# Designing a minibinder against a CopG family transcriptional regulator

How does a small protein grip a surface that is both greasy and charged? The site on this target, a CopG family transcriptional regulator from the Terrabacteria group, is mostly helical and mixes isoleucine, leucine and phenylalanine with arginine, lysine, aspartate and asparagine. A binder has to cover the nonpolar side chains without stranding the polar ones away from water or a partner.

The target sequence: MSDVKHKLPETERKTKTIVFRIREDEYDRLKTLSDELRGYKSPNEIARLITLEWLDHKQTFKPKQVFDNETFEVMKDLRILASELRNDIQGIARNFNQYIKLLNTRKLRNELSVDDLKNIDEFRQQFKKTRKNIGDFNRKVGSLSQQSK

The starting minibinder, 68 residues long: SKELRRKAYEMVADAVKNGEDFDEYYDGLIEEAKSAESEQDRLDMIVAIAYFVLFAGFAALAQEALNN

A model of the two together, with the target as the first chain:
């Protein structure tokens, strides 16, 4: 029996190379992911693993997992609504901090009155609008569940 | 101030515990501020009402998010 070095089977060998260019910010995102995973993989290996994971999911899901067009449109609407809700909430918090500083300043100057609360109605209306948008989001999610089942 | 924020948080918690409508609770707080006996109490109540609107607003959003 001859001395044969251990060789990987052809199906396990990496014999092909893919070359592409990406922007520095895209590379930095791969580098960050590599560091976070503690797997000690290079950005190239992370890109390989993500690509293979996508291919595996595509072959597992996509041809046989059919969302009709209405379901896809609902999913797009949900993404938009979620973004709007995030922006509304962040805007309320920022504007409230500015408003409270104004009220406290007027309080220290002995200029504060109940009339200064007229601007609070805008916050109350912003909360009511945001609450309605949350309700719309929940109803849209509910319609998706009924369509899927 | 921290004391006025705590007072407002307690008002919201009380309203939620008792199932009270936040808009009706707010109207009551406005009337209390208008009838306050001292200027300092009125000024403090005005700031507390502002914090109440914030905390009640977020409580209503949370209730709506958990609904259905």
């Amino acid at each position: 029996m001859s001395d044969v070095k251990h060789k990987l089977p052809e199906t396990e060998r990496k014999t092909k190379t893919i070359v592409f260019r990406i922007r520095e910010d895209e590379y930095d995102r791969l580098k960050t992911l590599s560091d976070e995973l503690r797997g000690y993989k290079s950005p190239n290996e992370i890109a390989r693993l993500i690509t293979l994971e996508w291919l595996d999911h595509k072959q597992t899901f996509k041809p046989k997992q059919v969302f009709d067009n209405e379901t896809f449109e609902v999913m797009k609407d949900l993404r938009i609504l979620a973004s709007e809700l995030r922006n509304d909430i962040q805007g309320i918090a920022r504007n409230f901090n500015q408003y409270i500083k104004l009220l406290n300043t007027r309080k220290l100057r002995n200029e504060l009155s109940v009339d200064d609360l007229k601007n609070i109605d805008e916050f109350r209306q912003q909360f009511k609008k945001t609450r309605k948008n949350i309700g719309d989001f929940n109803r849209k999610v509910g319609s998706l569940s009924q369509q899927s089942k | 101030s921290k004391e006025l924020r705590r007072k407002a948080y307690e008002m919201v918690a009380d309203a939620v515990k008792n199932g009270e409508d936040f808009d009706e609770y707010y109207d009551g707080l406005i009337e209390e501020a208008k009838s306050a006996e001292s200027e300092q109490d009125r000024l403090d109540m005005i700031v507390a009402i502002a914090y109440f609107v914030l905390f009640a607003g977020f409580a209503a959003l949370a209730q709506e998010a958990l609904n259905n």

Every structure here is a prediction, and every binding outcome is inferred from those predictions, with nothing measured. Each variant is made from the working design, the best so far, and compared with it. All changes are in the binder.

1. What happens with leucine in place of Ile46 and isoleucine in place of Leu54? Both sit in the binder's third helix, Ile46 against the target's Leu112, Ser113, Val114 and Leu117, and Leu54 against its Phe96. The variant ranks lower and has no reliable placement on the target. Each change only moves a branch in the side chain, so shape may matter, but neither can be blamed alone.

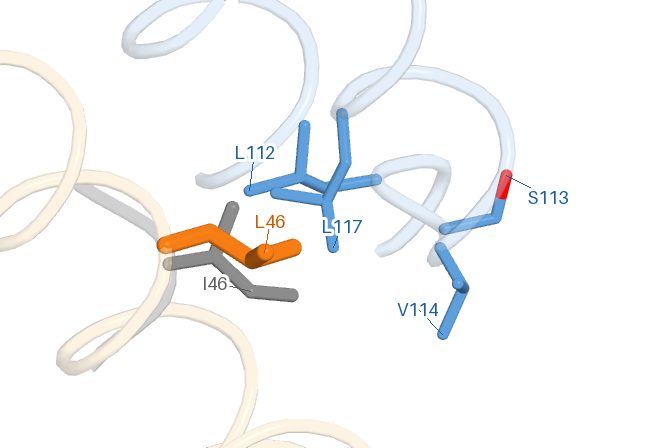
Leucine in place of Ile46 near the target's Leu112, Ser113, Val114 and Leu117, with the old side chain gray, the new one orange and target residues blue. Only one of the repeated predictions is pictured each time, with dashes for its possible hydrogen bonds; the description keeps to bonds found in a majority of the models.

2. How does histidine fare in place of Asp23, a second-helix residue that forms salt bridges with the target's Arg124 and Lys128? The modelled interaction gets much weaker, and the binder's position becomes uncertain. Histidine carries no negative charge, so it probably cannot satisfy these two positive side chains.

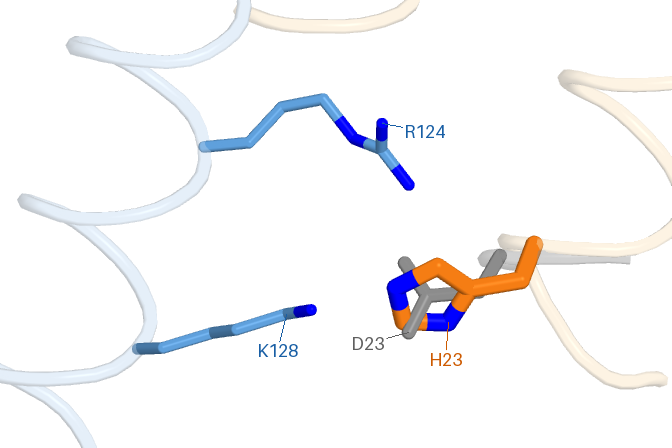
Histidine in place of Asp23, overlaid on the earlier pose, with the target's Arg124 and Lys128.

3. What about arginine in place of Gly57 together with tryptophan in place of Leu61? In the third helix, Gly57 just grazes the target's Phe127, while Leu61 rests on its Phe127, Thr130, Arg131 and Ile134. The pair is predicted to be severely damaging, and no dependable complex emerges. Both changes add bulk, and arginine brings positive charge to an already positive stretch of the target. Either change could be responsible.

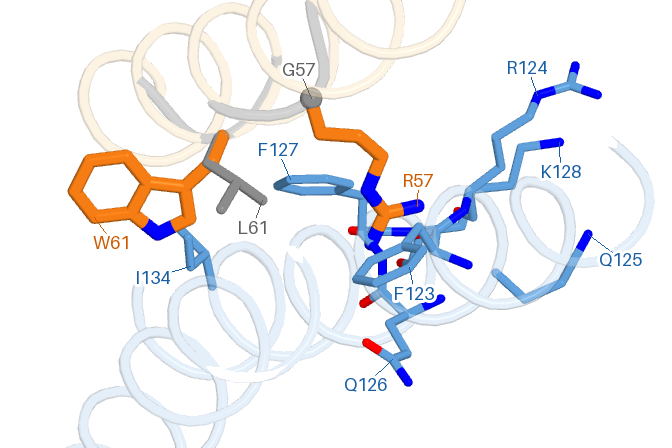
Arginine in place of Gly57 and tryptophan in place of Leu61, overlaid on the earlier pose, near the target's Phe123, Arg124, Phe127, Lys128 and Ile134.

4. What follows from tryptophan in place of Ala50 and leucine in place of Tyr51? These are neighbours in the third helix, where Ala50 lightly brushes the target's Phe96, Ile100, Leu103 and Ile120, and Tyr51 leans on its Ile100. This variant is expected to be a weaker binder, and how it would sit is unclear. Tryptophan may crowd a narrow space, or leucine may cover Ile100 less well than a ring does.

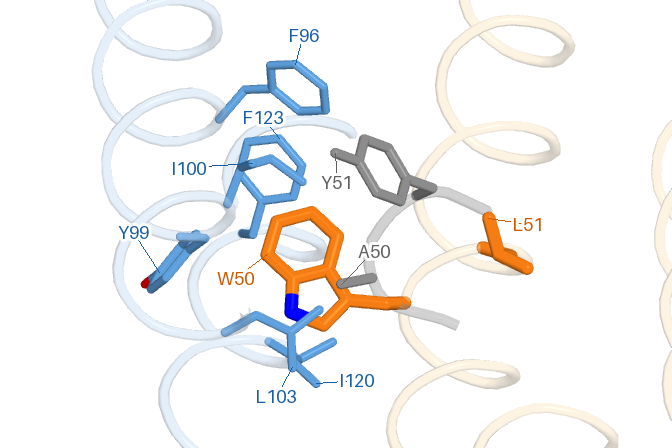
Tryptophan in place of Ala50 and leucine in place of Tyr51, near the target's Phe96, Tyr99, Ile100, Leu103, Ile120 and Phe123.

5. What does asparagine do in place of Tyr26, whose ring extends from the second helix to the target's Ile120 and Arg124? The variant ranks far lower, with no trustworthy binding arrangement. An aromatic ring offers a broad face to an arginine and to nearby hydrocarbon, and a short amide probably cannot supply that surface.

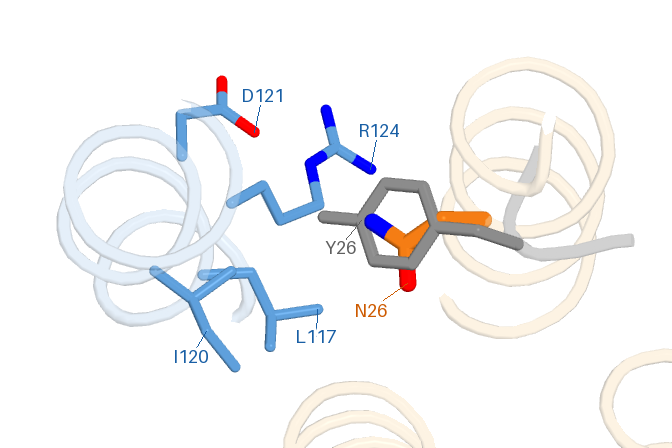
Asparagine in place of Tyr26, with the target's Leu117, Ile120, Asp121 and Arg124.

6. How does the design respond to threonine in place of Asn67, in the loop at the binder's tail, where it has only a glancing contact with the target's Asn138? The change is predicted to be advantageous, and Thr67 joins the working design. The residue now makes a backbone hydrogen bond with Asn138. Threonine may help by adjusting how the tail lies, though the contact does not show why this side chain is preferred.

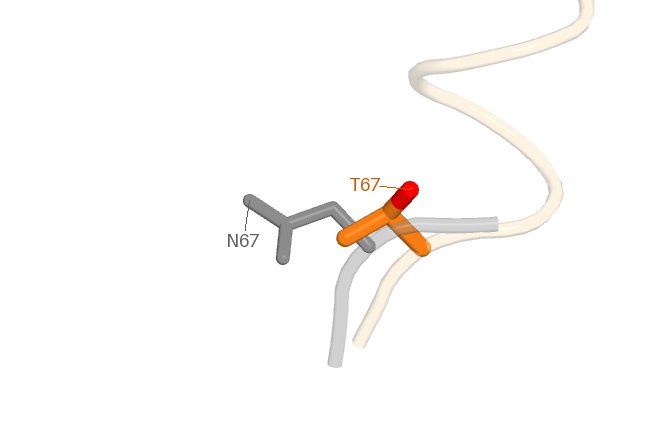
Threonine in place of Asn67, with no target residue near enough to be drawn.

7. What is the effect of aspartate in place of Glu64? Near the end of the third helix, the glutamate lies along the target's Arg131, Ile134 and Gly135 and has a backbone hydrogen bond with its Asn138. A much weaker binder is expected, and its placement is unresolved. The charge is unchanged, so the likely cause is the missing methylene group, which shortens the reach and removes packing surface. Aspartate is also less at home in a helix.

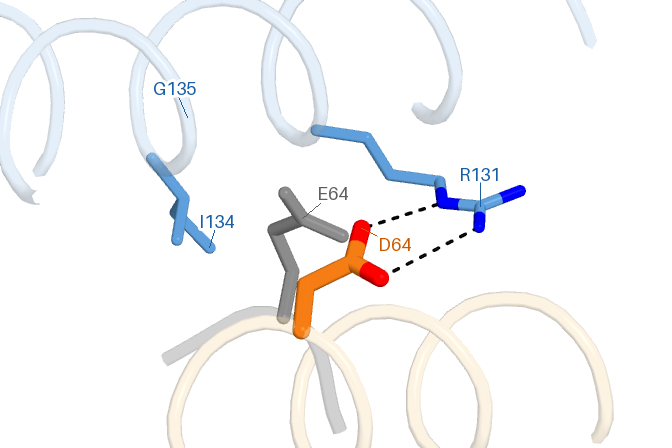
Aspartate in place of Glu64, with the target's Arg131, Ile134 and Gly135.

8. Where does serine in place of Asp23 leave the design, given the aspartate's salt bridges to the target's Arg124 and Lys128? It ranks far lower, and the prediction offers no firm position for it. Serine is small and can form hydrogen bonds, yet it shares histidine's lack of negative charge. Together, the two variants suggest that the carboxylate is what counts here.

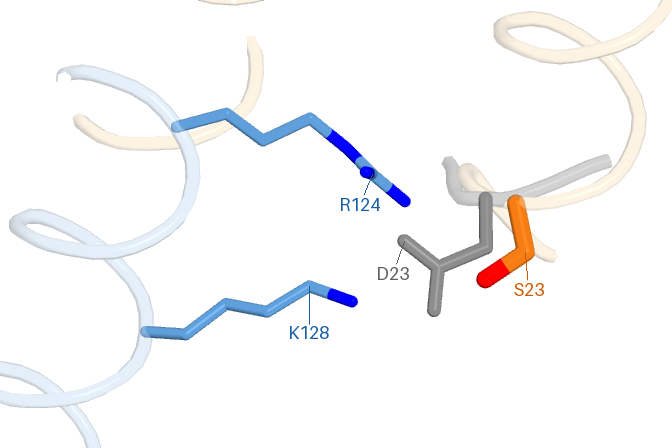
Serine in place of Asp23, overlaid on the earlier pose, with the target's Arg124 and Lys128.

9. What comes of tyrosine in place of Ala33, a second-helix residue with no consistent contact with the target? The modelled interaction gets much stronger, and Tyr33 is carried forward. The new ring settles against the target's Leu117, which the binder's Ile46 also touches. It probably buries more of that nonpolar side chain, across a gap that alanine is too short to span.

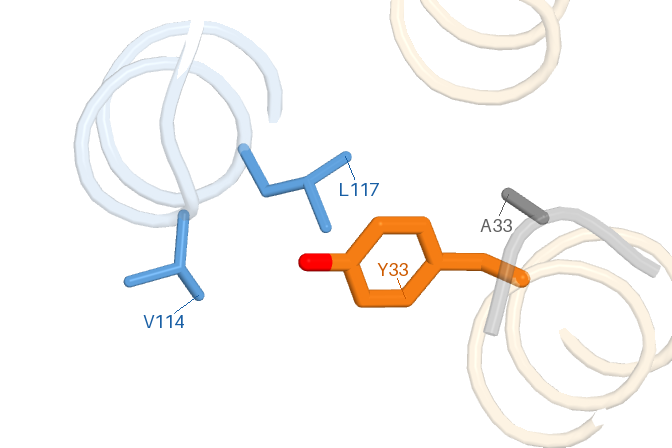
Tyrosine in place of Ala33, with the target's Val114 and Leu117.

10. How does isoleucine compare in place of Glu64, which still meets the target's Arg131, Ile134 and Gly135 and has its backbone hydrogen bond with Asn138? The change is predicted to be highly damaging and leaves the docking in doubt. Isoleucine offers hydrocarbon without charge, where aspartate offered charge with less reach. The position seems to favor glutamate's combination of the two beside Arg131.

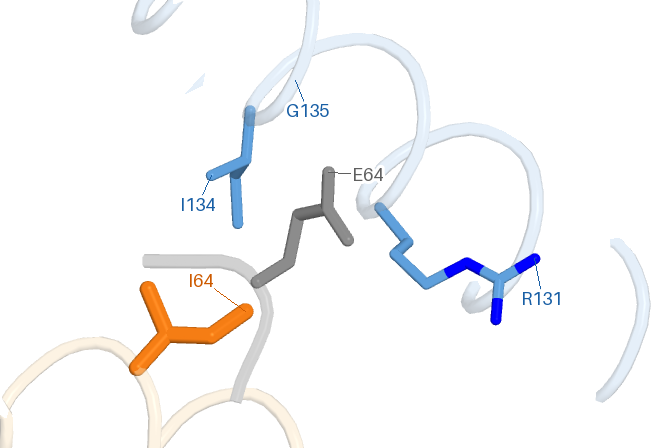
Isoleucine in place of Glu64, overlaid on the earlier pose, with the target's Arg131, Ile134 and Gly135.

11. What happens with aspartate in place of Tyr26, which in the current working design lies against the target's Arg124 and hydrogen-bonds to its Asp121? The variant ranks far lower, and no convincing complex is found. Like asparagine, aspartate lacks the ring's surface and reach, which is probably the shared problem. Any attraction to Arg124 may also be offset by repulsion from Asp121.

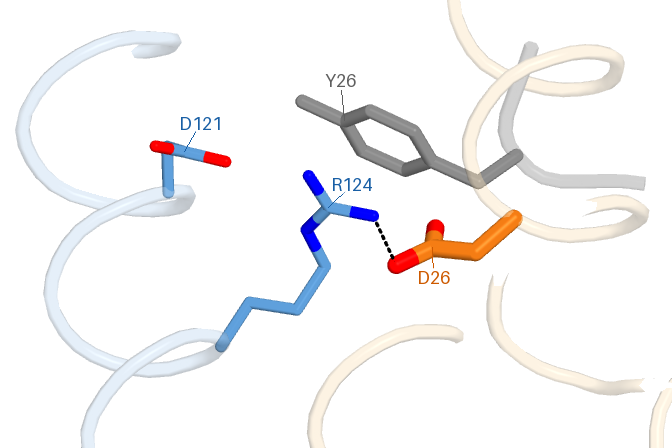
Aspartate in place of Tyr26, with the target's Asp121 and Arg124.

12. How does methionine serve in place of Tyr51, which now rests on the target's Ile100 and hydrogen-bonds to its Asn104? The variant is expected to be a far weaker binder. Met51 keeps no stable contact with the target, and the binder's Ser1 loses its own hydrogen bond to Asn104. Elsewhere, the binder's Phe22, Asp23 and Phe58 gain packing against the target's Arg124, Lys128 and Ile92 respectively, without making up the loss. A flexible chain probably holds against Ile100 less well than a rigid ring.

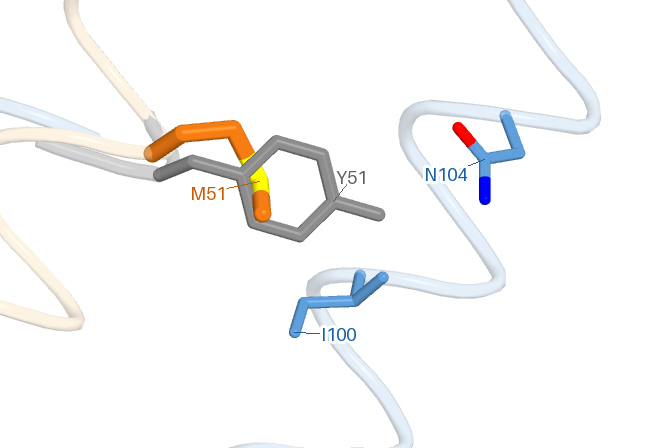
Methionine in place of Tyr51, with the target's Ile100 and Asn104.

13. What about serine in place of Tyr51 along with tyrosine in place of Phe58? Tyr51 engages the target's Ile100 and Asn104, while Phe58, two turns further along the third helix, touches its Ala93 and Phe127. The modelled interaction gets far weaker, with no well-defined bound position. Serine gives up the ring at 51, and the added hydroxyl at 58 may land in nonpolar surroundings. Their separate effects are unknown.

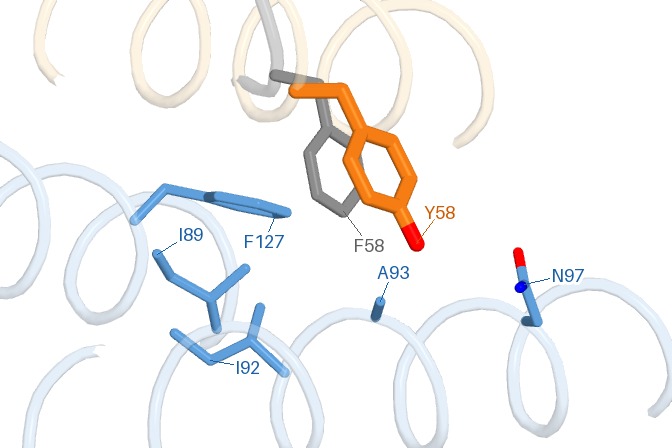
Tyrosine in place of Phe58, with the target's Ile89, Ile92, Ala93, Asn97 and Phe127.

14. What does isoleucine do in place of Gly57, which makes only faint contact with the target's Phe127? It is predicted to be very damaging, and the binder can no longer be placed with confidence. A faint contact need not mean spare room. Glycine may let the third helix approach the target closely, which would also fit the earlier variant carrying arginine here.

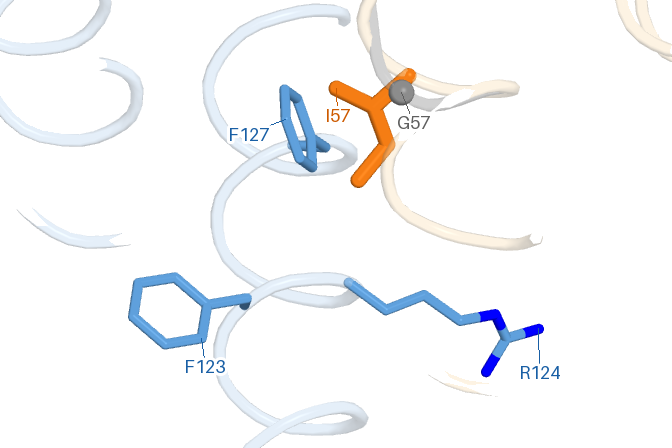
Isoleucine in place of Gly57, overlaid on the earlier pose, with the target's Phe123, Arg124 and Phe127.

15. How does the design take to isoleucine in place of Val53, a third-helix residue nestled among the target's Phe96, Ile120, Arg124 and Phe127? The variant ranks much lower. Ile53 touches the same four residues, so the contacts do not explain the drop. One possibility is that the extra carbon strains an already snug fit.

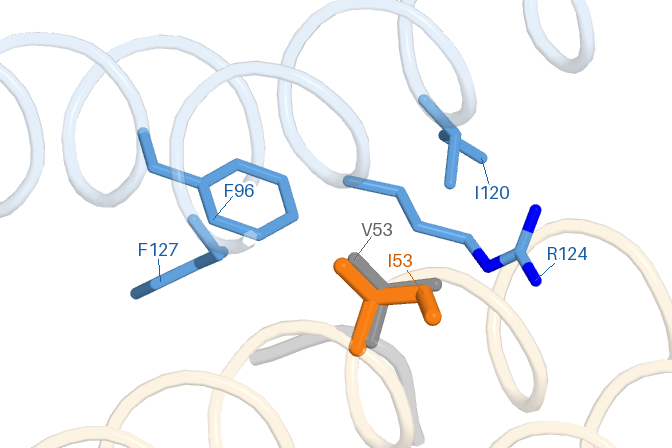
Isoleucine in place of Val53, with the target's Phe96, Ile120, Arg124 and Phe127.

16. What follows from aspartate in place of Leu43 and glutamine in place of Leu54? Both are in the third helix, Leu43 against the target's Leu112 and Leu54 against its Phe96 and Ile100. This variant is expected to be a stronger binder, and both changes enter the working design. Asp43 keeps the contact with Leu112 and also lies against the target's Lys107, where opposite charges may help. Gln54 retains both packing partners and adds a hydrogen bond to the target's Asn97, while the binder's Val53 loses touch with Phe127. Each new side chain seems suited to a border between polar and nonpolar surface, but the gain belongs to the pair.

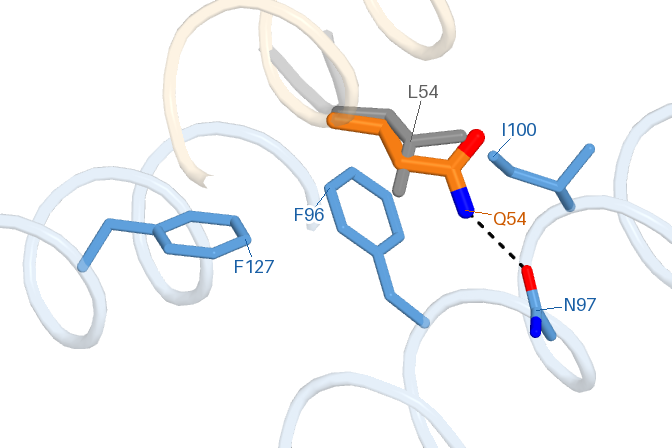
Glutamine in place of Leu54, with the target's Phe96, Asn97, Ile100 and Phe127.

17. How does tryptophan fare in place of Tyr51, with its packing on the target's Ile100 and its hydrogen bond to Asn104? The change is predicted to be tolerated, ranking about level, and the working design keeps tyrosine. Trp51 still covers Ile100 but makes no hydrogen bond to Asn104. Set beside the methionine result, this suggests that an aromatic face matters more here than the hydroxyl.

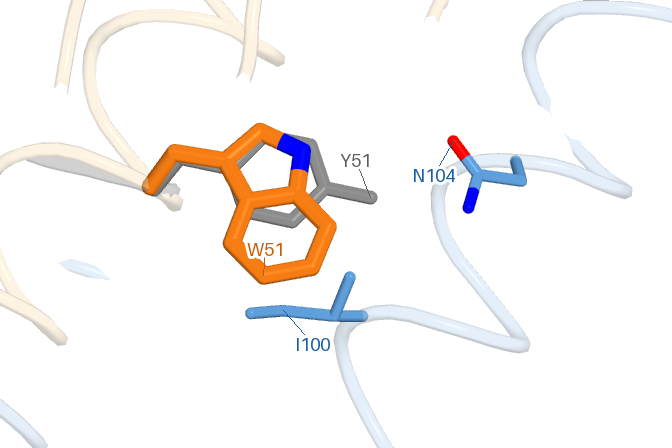
Tryptophan in place of Tyr51, with the target's Ile100 and Asn104.

18. What is the effect of serine in place of Ile46, which sits against the target's Leu112, Ser113 and Leu117? The modelled interaction gets much weaker, and the binding geometry becomes uncertain. A small polar side chain probably leaves the two leucines poorly covered. The earlier variant with leucine here also ranked lower, so isoleucine's shape may count too, although that variant carried a second change.

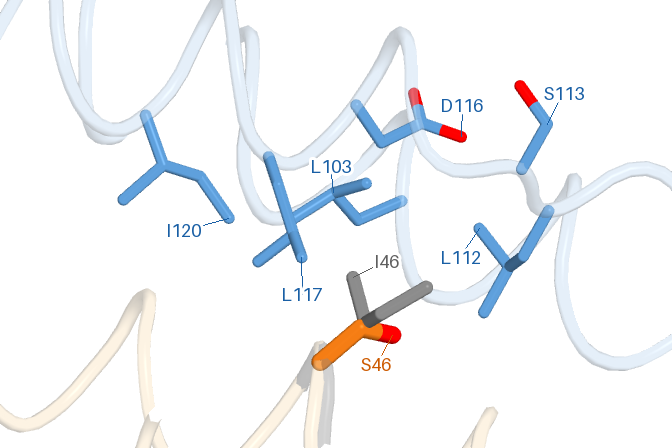
Serine in place of Ile46, overlaid on the earlier pose, with the target's Leu103, Leu112, Ser113, Asp116, Leu117 and Ile120.

The best design overall is variant 16, which differs from the start by Tyr33, Asp43, Gln54 and Thr67. It ranks far higher than the starting design, and its interface is predicted with confidence, though Thr67 is no longer among its steady contacts.

Its sequence: SKELRRKAYEMVADAVKNGEDFDEYYDGLIEEYKSAESEQDRDDMIVAIAYFVQFAGFAALAQEALTN

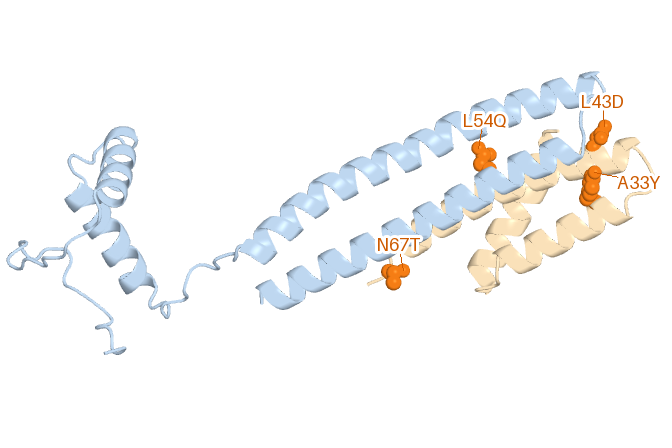
The whole final complex, with the target pale blue, the binder pale orange and the side chains that differ from the start as orange spheres.

So what does this target want from a binder? The predictions favor closely fitted nonpolar side chains along the third helix: Ile46 on the target's Leu112 and Leu117, Val53 among its Phe96, Ile120 and Arg124, and glycine at 57. The binder's Phe58 and Leu61 cover the target's Phe127, although neither was changed alone. Aromatic rings are favored at three binder positions: tyrosine at 26 against the target's Arg124, tyrosine at 33 against its Leu117, and tyrosine or tryptophan at 51 against its Ile100.

Around this core, the predictions favor acids facing the target's positive charges, with the binder's Asp23 bridging Arg124 and Lys128 and its Glu64 reaching Arg131. The binder's Asp44, never varied, pairs with the target's Lys107. Asp43 and Gln54 are favored together, beside the target's Lys107 and Asn97, and threonine is preferred to asparagine at 67 in the binder's tail.

The predictions argue against removing the charge at 23, shortening or neutralizing Glu64, giving up the ring at 26 or 51, putting a small polar residue at 46, and adding bulk at 53 or 57. Even a single carbon, gained at 53 or lost at 64, is predicted to cost a great deal.